Researcher: The target is the bacterial cell division protein ZapA: MKKRFDIRVMDQDFSILSDKEDAYAERVVGFVNDRARETRKAVKDGTDLGIAILVALNIADELFEVRKQREEDMGQMESRAARLIDYISTRGNT

The starting design is an 85-residue minibinder: SKTELEIEPNVDVEEGGEMKRKKIEIEVDIEDNGDEVVIKIKIKPEPGVSRKSVLFALVMAMIFGILFMDPEADAPIRFEVEIEN

Predicted starting complex, target first:
């Protein structure tokens, strides 16, 4: 059931043991590498750790946007943009 | 539903004037109990691995934990992190 995936992400080799399908793991690798590439273009002299942190923050932002959209589809509109804005504003200078 | 990940990033560390590949063993266990999604991360670096490499591994474990969790989960997400030698 679990499979070993040997992958390369952000110039590092990883071995992941997961029960996800190959296609899913490949999408995750591509997604992370794409985000890292975009982030490195935006941040000159970024360290690998700094880039990884910024990628993690971008993924968290996308996760909350997806969850926000799902809640809006249930017919509720709320001022959660205020909480999201506060969250986003704390990630801008690391 | 439960998803289990083990992540073993390889890092190169210089010892005795030569480059050696060192491991950082990472276990990521994702538990969804309906009230929250708990992403449990345990990191076991080999001796000689730098602090920055451990932090990088932690960030990568968090990324993979989020991306490998159940996409249907909408409960709050909590991280539990343990670093051992």
């Amino acid at each position: 059931m679990k499979k070993r995936f040997d992958i390369r992400v952000m110039d590092q080799d990883f071995s992941i043991l997961s029960d996800k399908e190959d296609a899913y793991a490949e999408r995750v690798v591509g997604f992370v590498n794409d985000r890292a590439r975009e982030t490195r273009k935006a941040v000159k002299d970024g360290t690998d750790l700094g880039i990884a942190i910024l990628v993690a923050l971008n993924i968290a932002d996308e996760l909350f946007e997806v969850r926000k959209q799902r809640e809006e589809d249930m017919g509720q509109m709320e001022s959660r943009a205020a909480r999201l804005i506060d969250y986003i504003s704390t990630r801008g200078n690391t | 539903s439960k998803t289990e990940l083990e992540i073993e990033p390889n890092v190169d560390v210089e010892e005795g004037g030569e480059m050696k590949r060192k491991k950082i063993e990472i276990e990521v266990d994702i538990e969804d109990n309906g009230d929250e999604v708990v992403i449990k991360i345990k990191i076991k670096p080999e001796p000689g691995v730098s602090r920055k490499s451990v932090l990088f591994a932690l960030v990568m474990a968090m990324i993979f934990g989020i991306l490998f969790m159940d996409p249907e989960a909408d409960a709050p997400i909590r991280f539990e992190v343990e670093i051992e030698n």

How does it sit?

Modeller: Its first strand pairs with the target strand at D13, S15 and L17. Its helix lays F56, V59, M60, I63, F64, L67 and F68 across a mostly hydrophobic surface of target strands and helices, and the following loop meets target R67. All structures and outcomes here are computed, not measured.

Researcher: Up, down, or flat: predicted binding after E4S+N10D?

Modeller: Flat. On the binder's first strand, S4 replaces a salt bridge to target K2 with a hydrogen bond. D10 still pairs with target D13 through the backbone, which probably makes the side chain secondary. The start remains the incumbent, our best design so far.

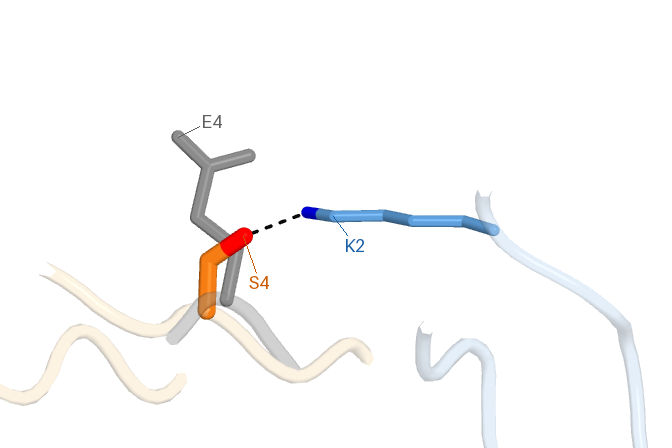
E4S beside target K2, with the old side chain gray, the new one orange and target residues blue. The close-ups each come from a single predicted structure, whose polar contacts are dashed; only those that persist from model to model count as bonds in the text.

Researcher: Would you expect E6P+I63Y to loosen the binder's hold?

Modeller: Yes, the predicted hold loosens greatly, and no reliable pose emerges. Binder E6 paired with target L17, and proline lacks the backbone NH for such pairing. Binder I63 fitted against target V55, A56 and I59, where tyrosine may be too bulky. Either could be responsible, and both are dropped.

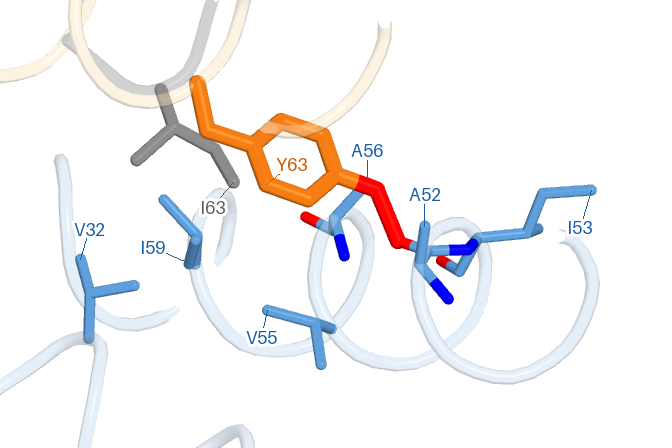
I63Y with target A52, I53, V55, A56 and I59.

Researcher: Can R21N+M60S be regarded as beneficial for engagement?

Modeller: No, it is predicted to be detrimental. Binder position 21, on the second strand, loses its salt bridge to target D13. In the helix, the small, polar S60 keeps target F14 but loses V9, and binder I63 and I66 also shed packing. Both losses plausibly matter, and the incumbent stays.

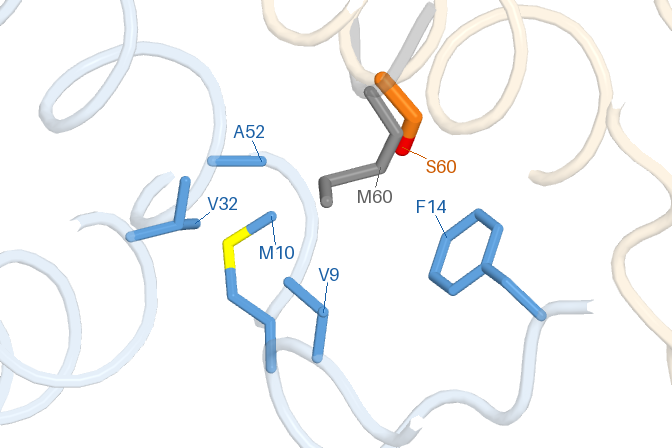
M60S with target V9, M10 and F14.

Researcher: Does N10W+F64R make this a weaker binder?

Modeller: Yes, far weaker in the prediction, with no trustworthy placement. Binder F64 nestled among target I7, F14, I16 and V28, so arginine would probably bury a charge among hydrophobic side chains. Tryptophan might also disturb the binder's pairing with target D13. Neither is kept.

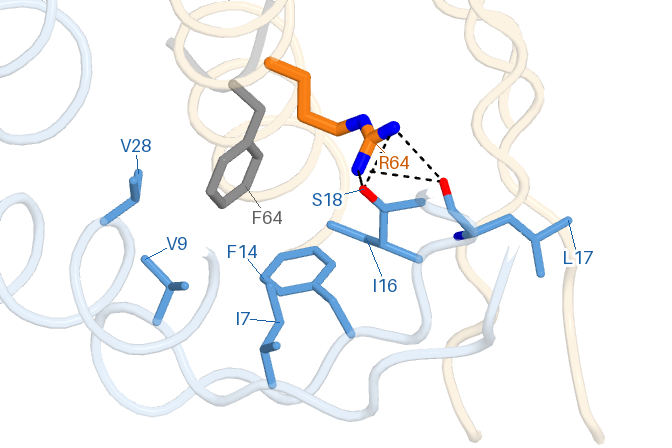
F64R with target I7, F14, I16 and V28.

Researcher: Does P9M+D74L weaken the interaction?

Modeller: No, the modelled interaction tightens, and this becomes the incumbent. Binder M9 rests on target F14 as proline did, but has a backbone NH and may suit a strand better. In the loop, aspartate only grazed target R67, whereas L74 packs against it and makes a backbone hydrogen bond. Binder M60 also reaches target M10. This variant cannot apportion the credit.

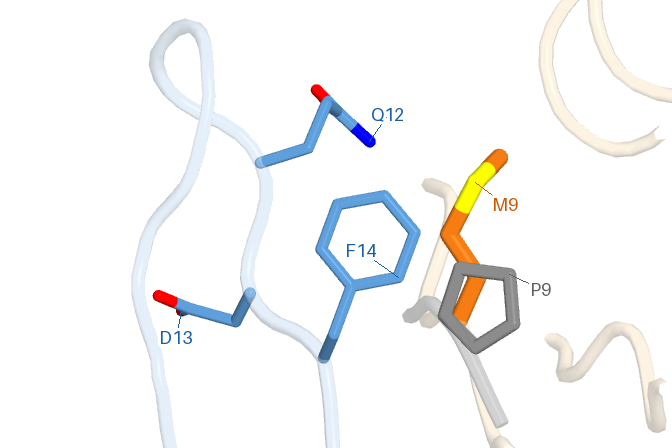
P9M with target Q12, D13 and F14.

Researcher: Does I43L+A75G make the binder stickier?

Modeller: No, it is predicted to be about equally sticky, so the incumbent holds. Binder position 43, on the third strand, has no stable target contact either way. Glycine keeps the loop's backbone hydrogen bond to target R67, though binder L74 stops packing there.

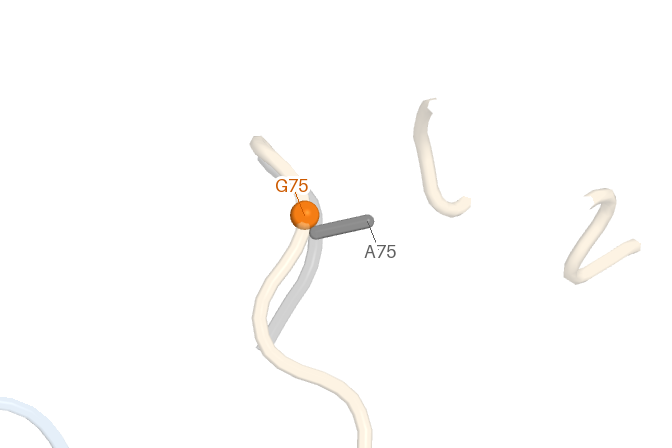
A75G, with no target residue close enough to be drawn.

Researcher: Up, down, or flat: computed binding after E4D+I66V?

Modeller: Flat, so neither is retained. Both shorten a binder side chain: D4 loses the salt bridge to target K2, and V66 only brushes target L63, where isoleucine packed. Those contacts appear dispensable.

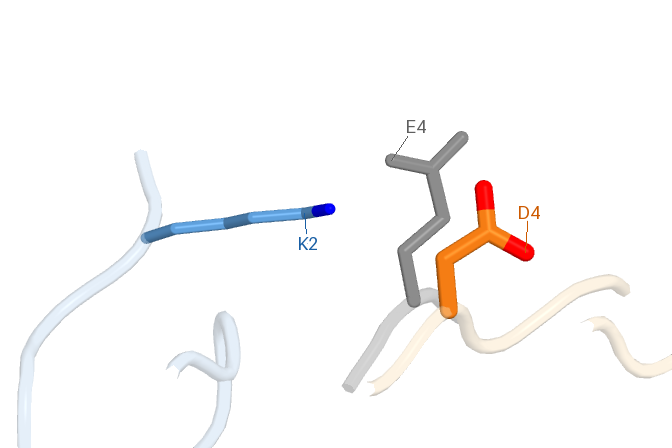
E4D beside target K2.

Researcher: Would you expect E6R+P71D to loosen the hold?

Modeller: No, the expected hold is unchanged, as is the incumbent. Binder R6 gives up a salt bridge to target K2 but preserves backbone pairing and packing with target L17, which seem to matter more than charge. The loop's backbone hydrogen bond from position 71 to target R70 also disappears.

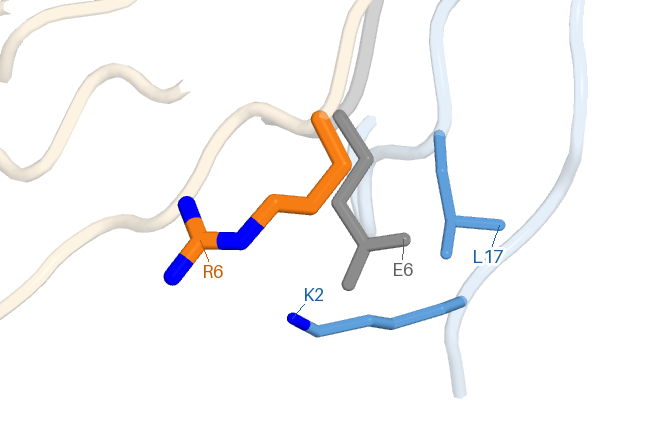
E6R with target K2 and L17.

Researcher: Is K52E+M60N beneficial for engagement?

Modeller: No, it is predicted to be severely detrimental and is discarded. Binder K52, on the helix, had only fleeting contact with target L49, and glutamate has no lasting one. Binder N60 retains target F14 but loses V9 and M10. A short polar residue at 60 has now accompanied both this decline and an earlier one, suggesting that the patch needs hydrophobic reach, although the charge reversal could contribute.

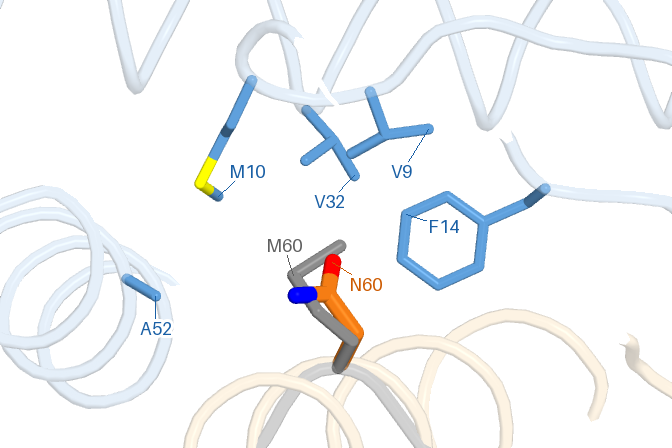
M60N with target V9, M10 and F14.

Researcher: Does L5M+L55S make it a weaker binder?

Modeller: Not weaker, just equivalent in the prediction, and we keep the incumbent. Binder position 5 skims target L17 and S18 with either residue. On the helix, S55 still touches target L49, so a large hydrophobic side chain seems unnecessary there.

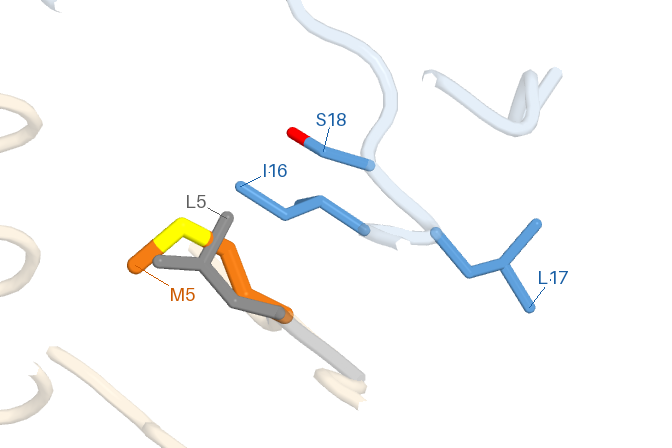
L5M with target I16, L17 and S18.

Researcher: Does F64Y+M69G weaken the interaction?

Modeller: Yes, it weakens the modelled interaction and is set aside. Binder Y64 keeps target I7, F14 and I16 but loses V28, perhaps because its hydroxyl fits that hydrophobic pocket poorly. Binder M69 made little contact, but glycine could loosen the loop just after the helix. Binder M60, I66 and P71 lose contacts too, and the two substitutions cannot be separated.

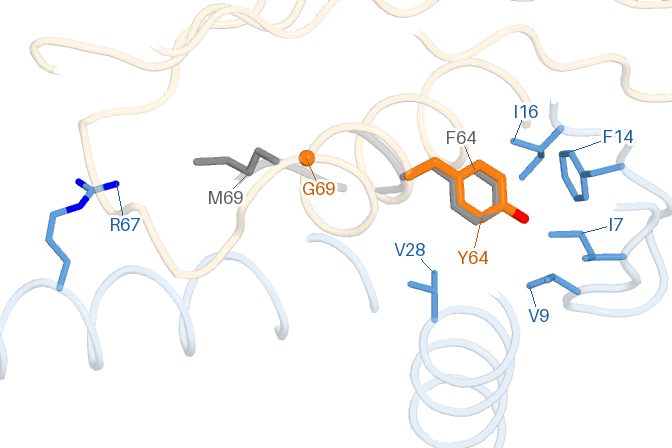
F64Y+M69G with target I7, F14, I16, V28 and R67.

Researcher: Does P71E+L74D make the binder stickier?

Modeller: No, its predicted stickiness is about the same, and the incumbent stands. Binder E71 preserves the backbone hydrogen bond to target R70, while restoring D74 forfeits the packing and hydrogen bond with target R67. That hints that M9 supplied the earlier gain, unless E71 or binder M69's new contact with target L63 compensates.

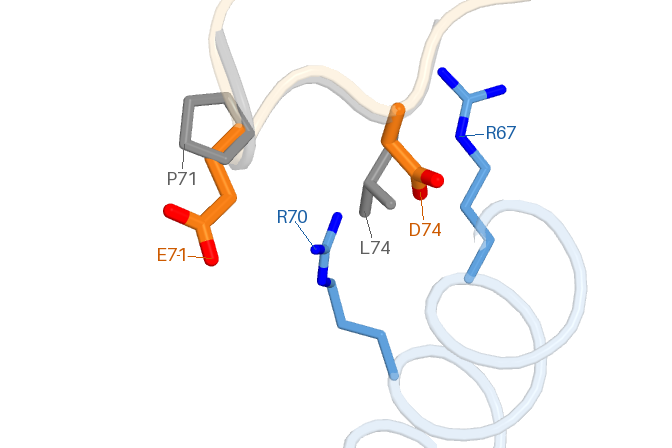
P71E+L74D with target R67 and R70.

Researcher: Up, down, or flat: predicted binding after G48K+S53K?

Modeller: Up, and both enter the incumbent. Binder position 48, in a loop, stays clear of any persistent target contact. On the helix, K53 just reaches target Q12, which serine did not. So light a touch hardly explains the improvement.

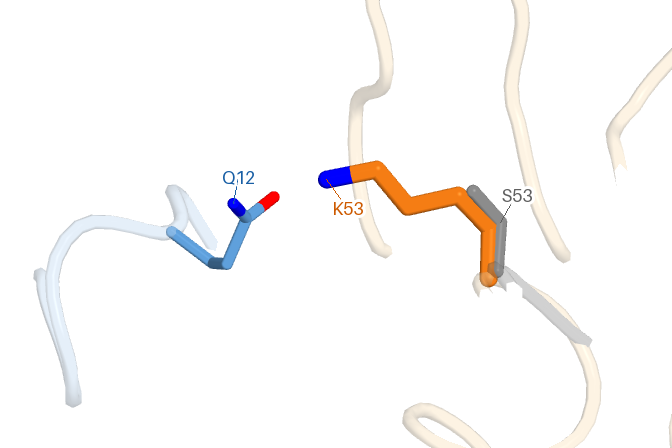
S53K near target Q12.

Researcher: Would you expect V37I+F68W to loosen the hold?

Modeller: No, the modelled hold tightens, giving a new incumbent. Binder I37, on the third strand, merely grazes target R67. At the helix end, W68 keeps phenylalanine's packing on target K20, Y24 and V28, trades A25 for S18, and hydrogen-bonds to that serine. Tryptophan offers both a broad ring and an NH donor, which plausibly suits this partly polar site.

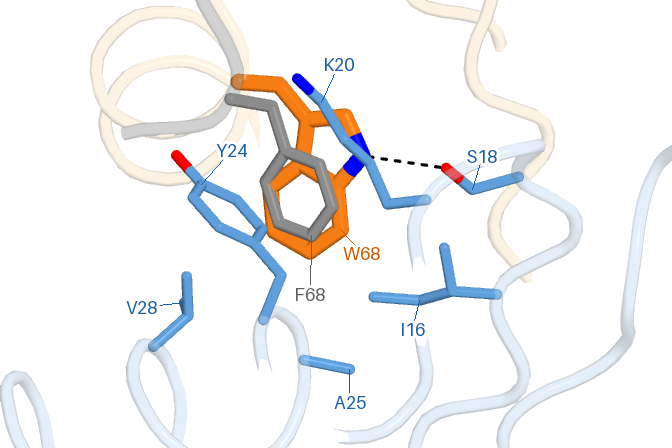
F68W with target S18, K20, Y24, A25 and V28.

Researcher: Can E72L+A75G be regarded as beneficial?

Modeller: No, it is predicted to be inconsequential and is not adopted. Binder position 72 remains at the fringe of target R70. Glycine again keeps the backbone bond to target R67 while binder L74 loses its packing, so these loop side chains appear to contribute little.

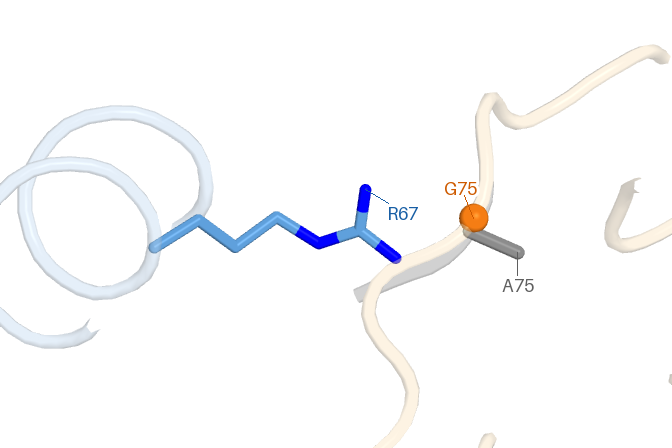
A75G near target R67.

Researcher: Does E6R+I37V make it a weaker binder?

Modeller: Not weaker, just equivalent as computed, so the incumbent is unchanged. Binder R6 still pairs with the backbone of target L17, though it no longer packs there, and V37 grazes target R67 as isoleucine did. Since E6R was tolerated before, this reversion points to W68 as the likely source of the preceding gain.

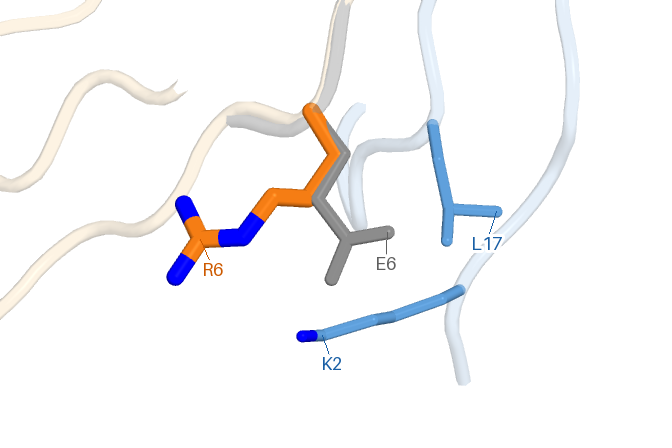
E6R with target K2 and L17.

Researcher: Which design is best overall?

Modeller: The one carrying P9M+V37I+G48K+S53K+F68W+D74L: SKTELEIEMNVDVEEGGEMKRKKIEIEVDIEDNGDEIVIKIKIKPEPKVSRKKVLFALVMAMIFGILWMDPEALAPIRFEVEIEN

It is predicted to bind far better than the start, with a confidently modelled interface in which binder K53 hydrogen-bonds to target Q12.

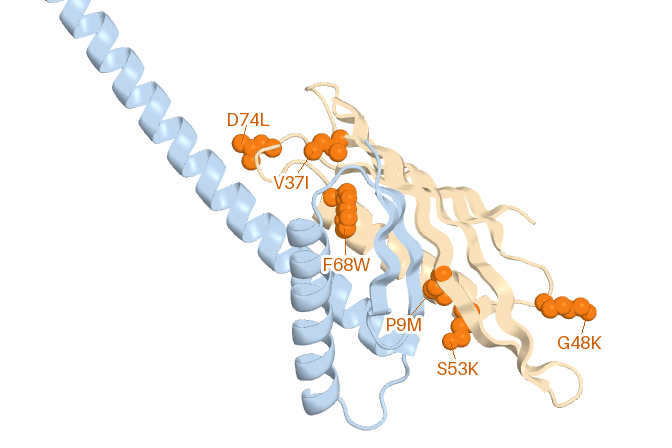
The final complex, with the target pale blue, the binder pale orange and substituted side chains as orange spheres.

Researcher: What does this target want from a binder?

Modeller: The predictions favor a strand whose positions 6, 8 and 10 pair through the backbone with target L17, S15 and D13, with methionine at 9 against target F14 and R21 beside target D13. They favor a hydrophobic helix face: M60 reaching target V9, M10 and F14, phenylalanine at 64 against target F14, I16 and V28, and aliphatic I63 against target A56 and I59. Binder F56, V59 and L67 extend that face, though they were never varied. At 68 they favor tryptophan, which can pack and hydrogen-bond to target S18. The lysines at 48 and 53 are favored as a pair.

The loop meets target R67 largely through its backbone, and binder positions 4, 5, 55 and 66 appear tolerant. The predictions argue against proline at 6, short polar residues at 60, tyrosine at 63, and a charge or hydroxyl at 64, though each of those came with a second substitution.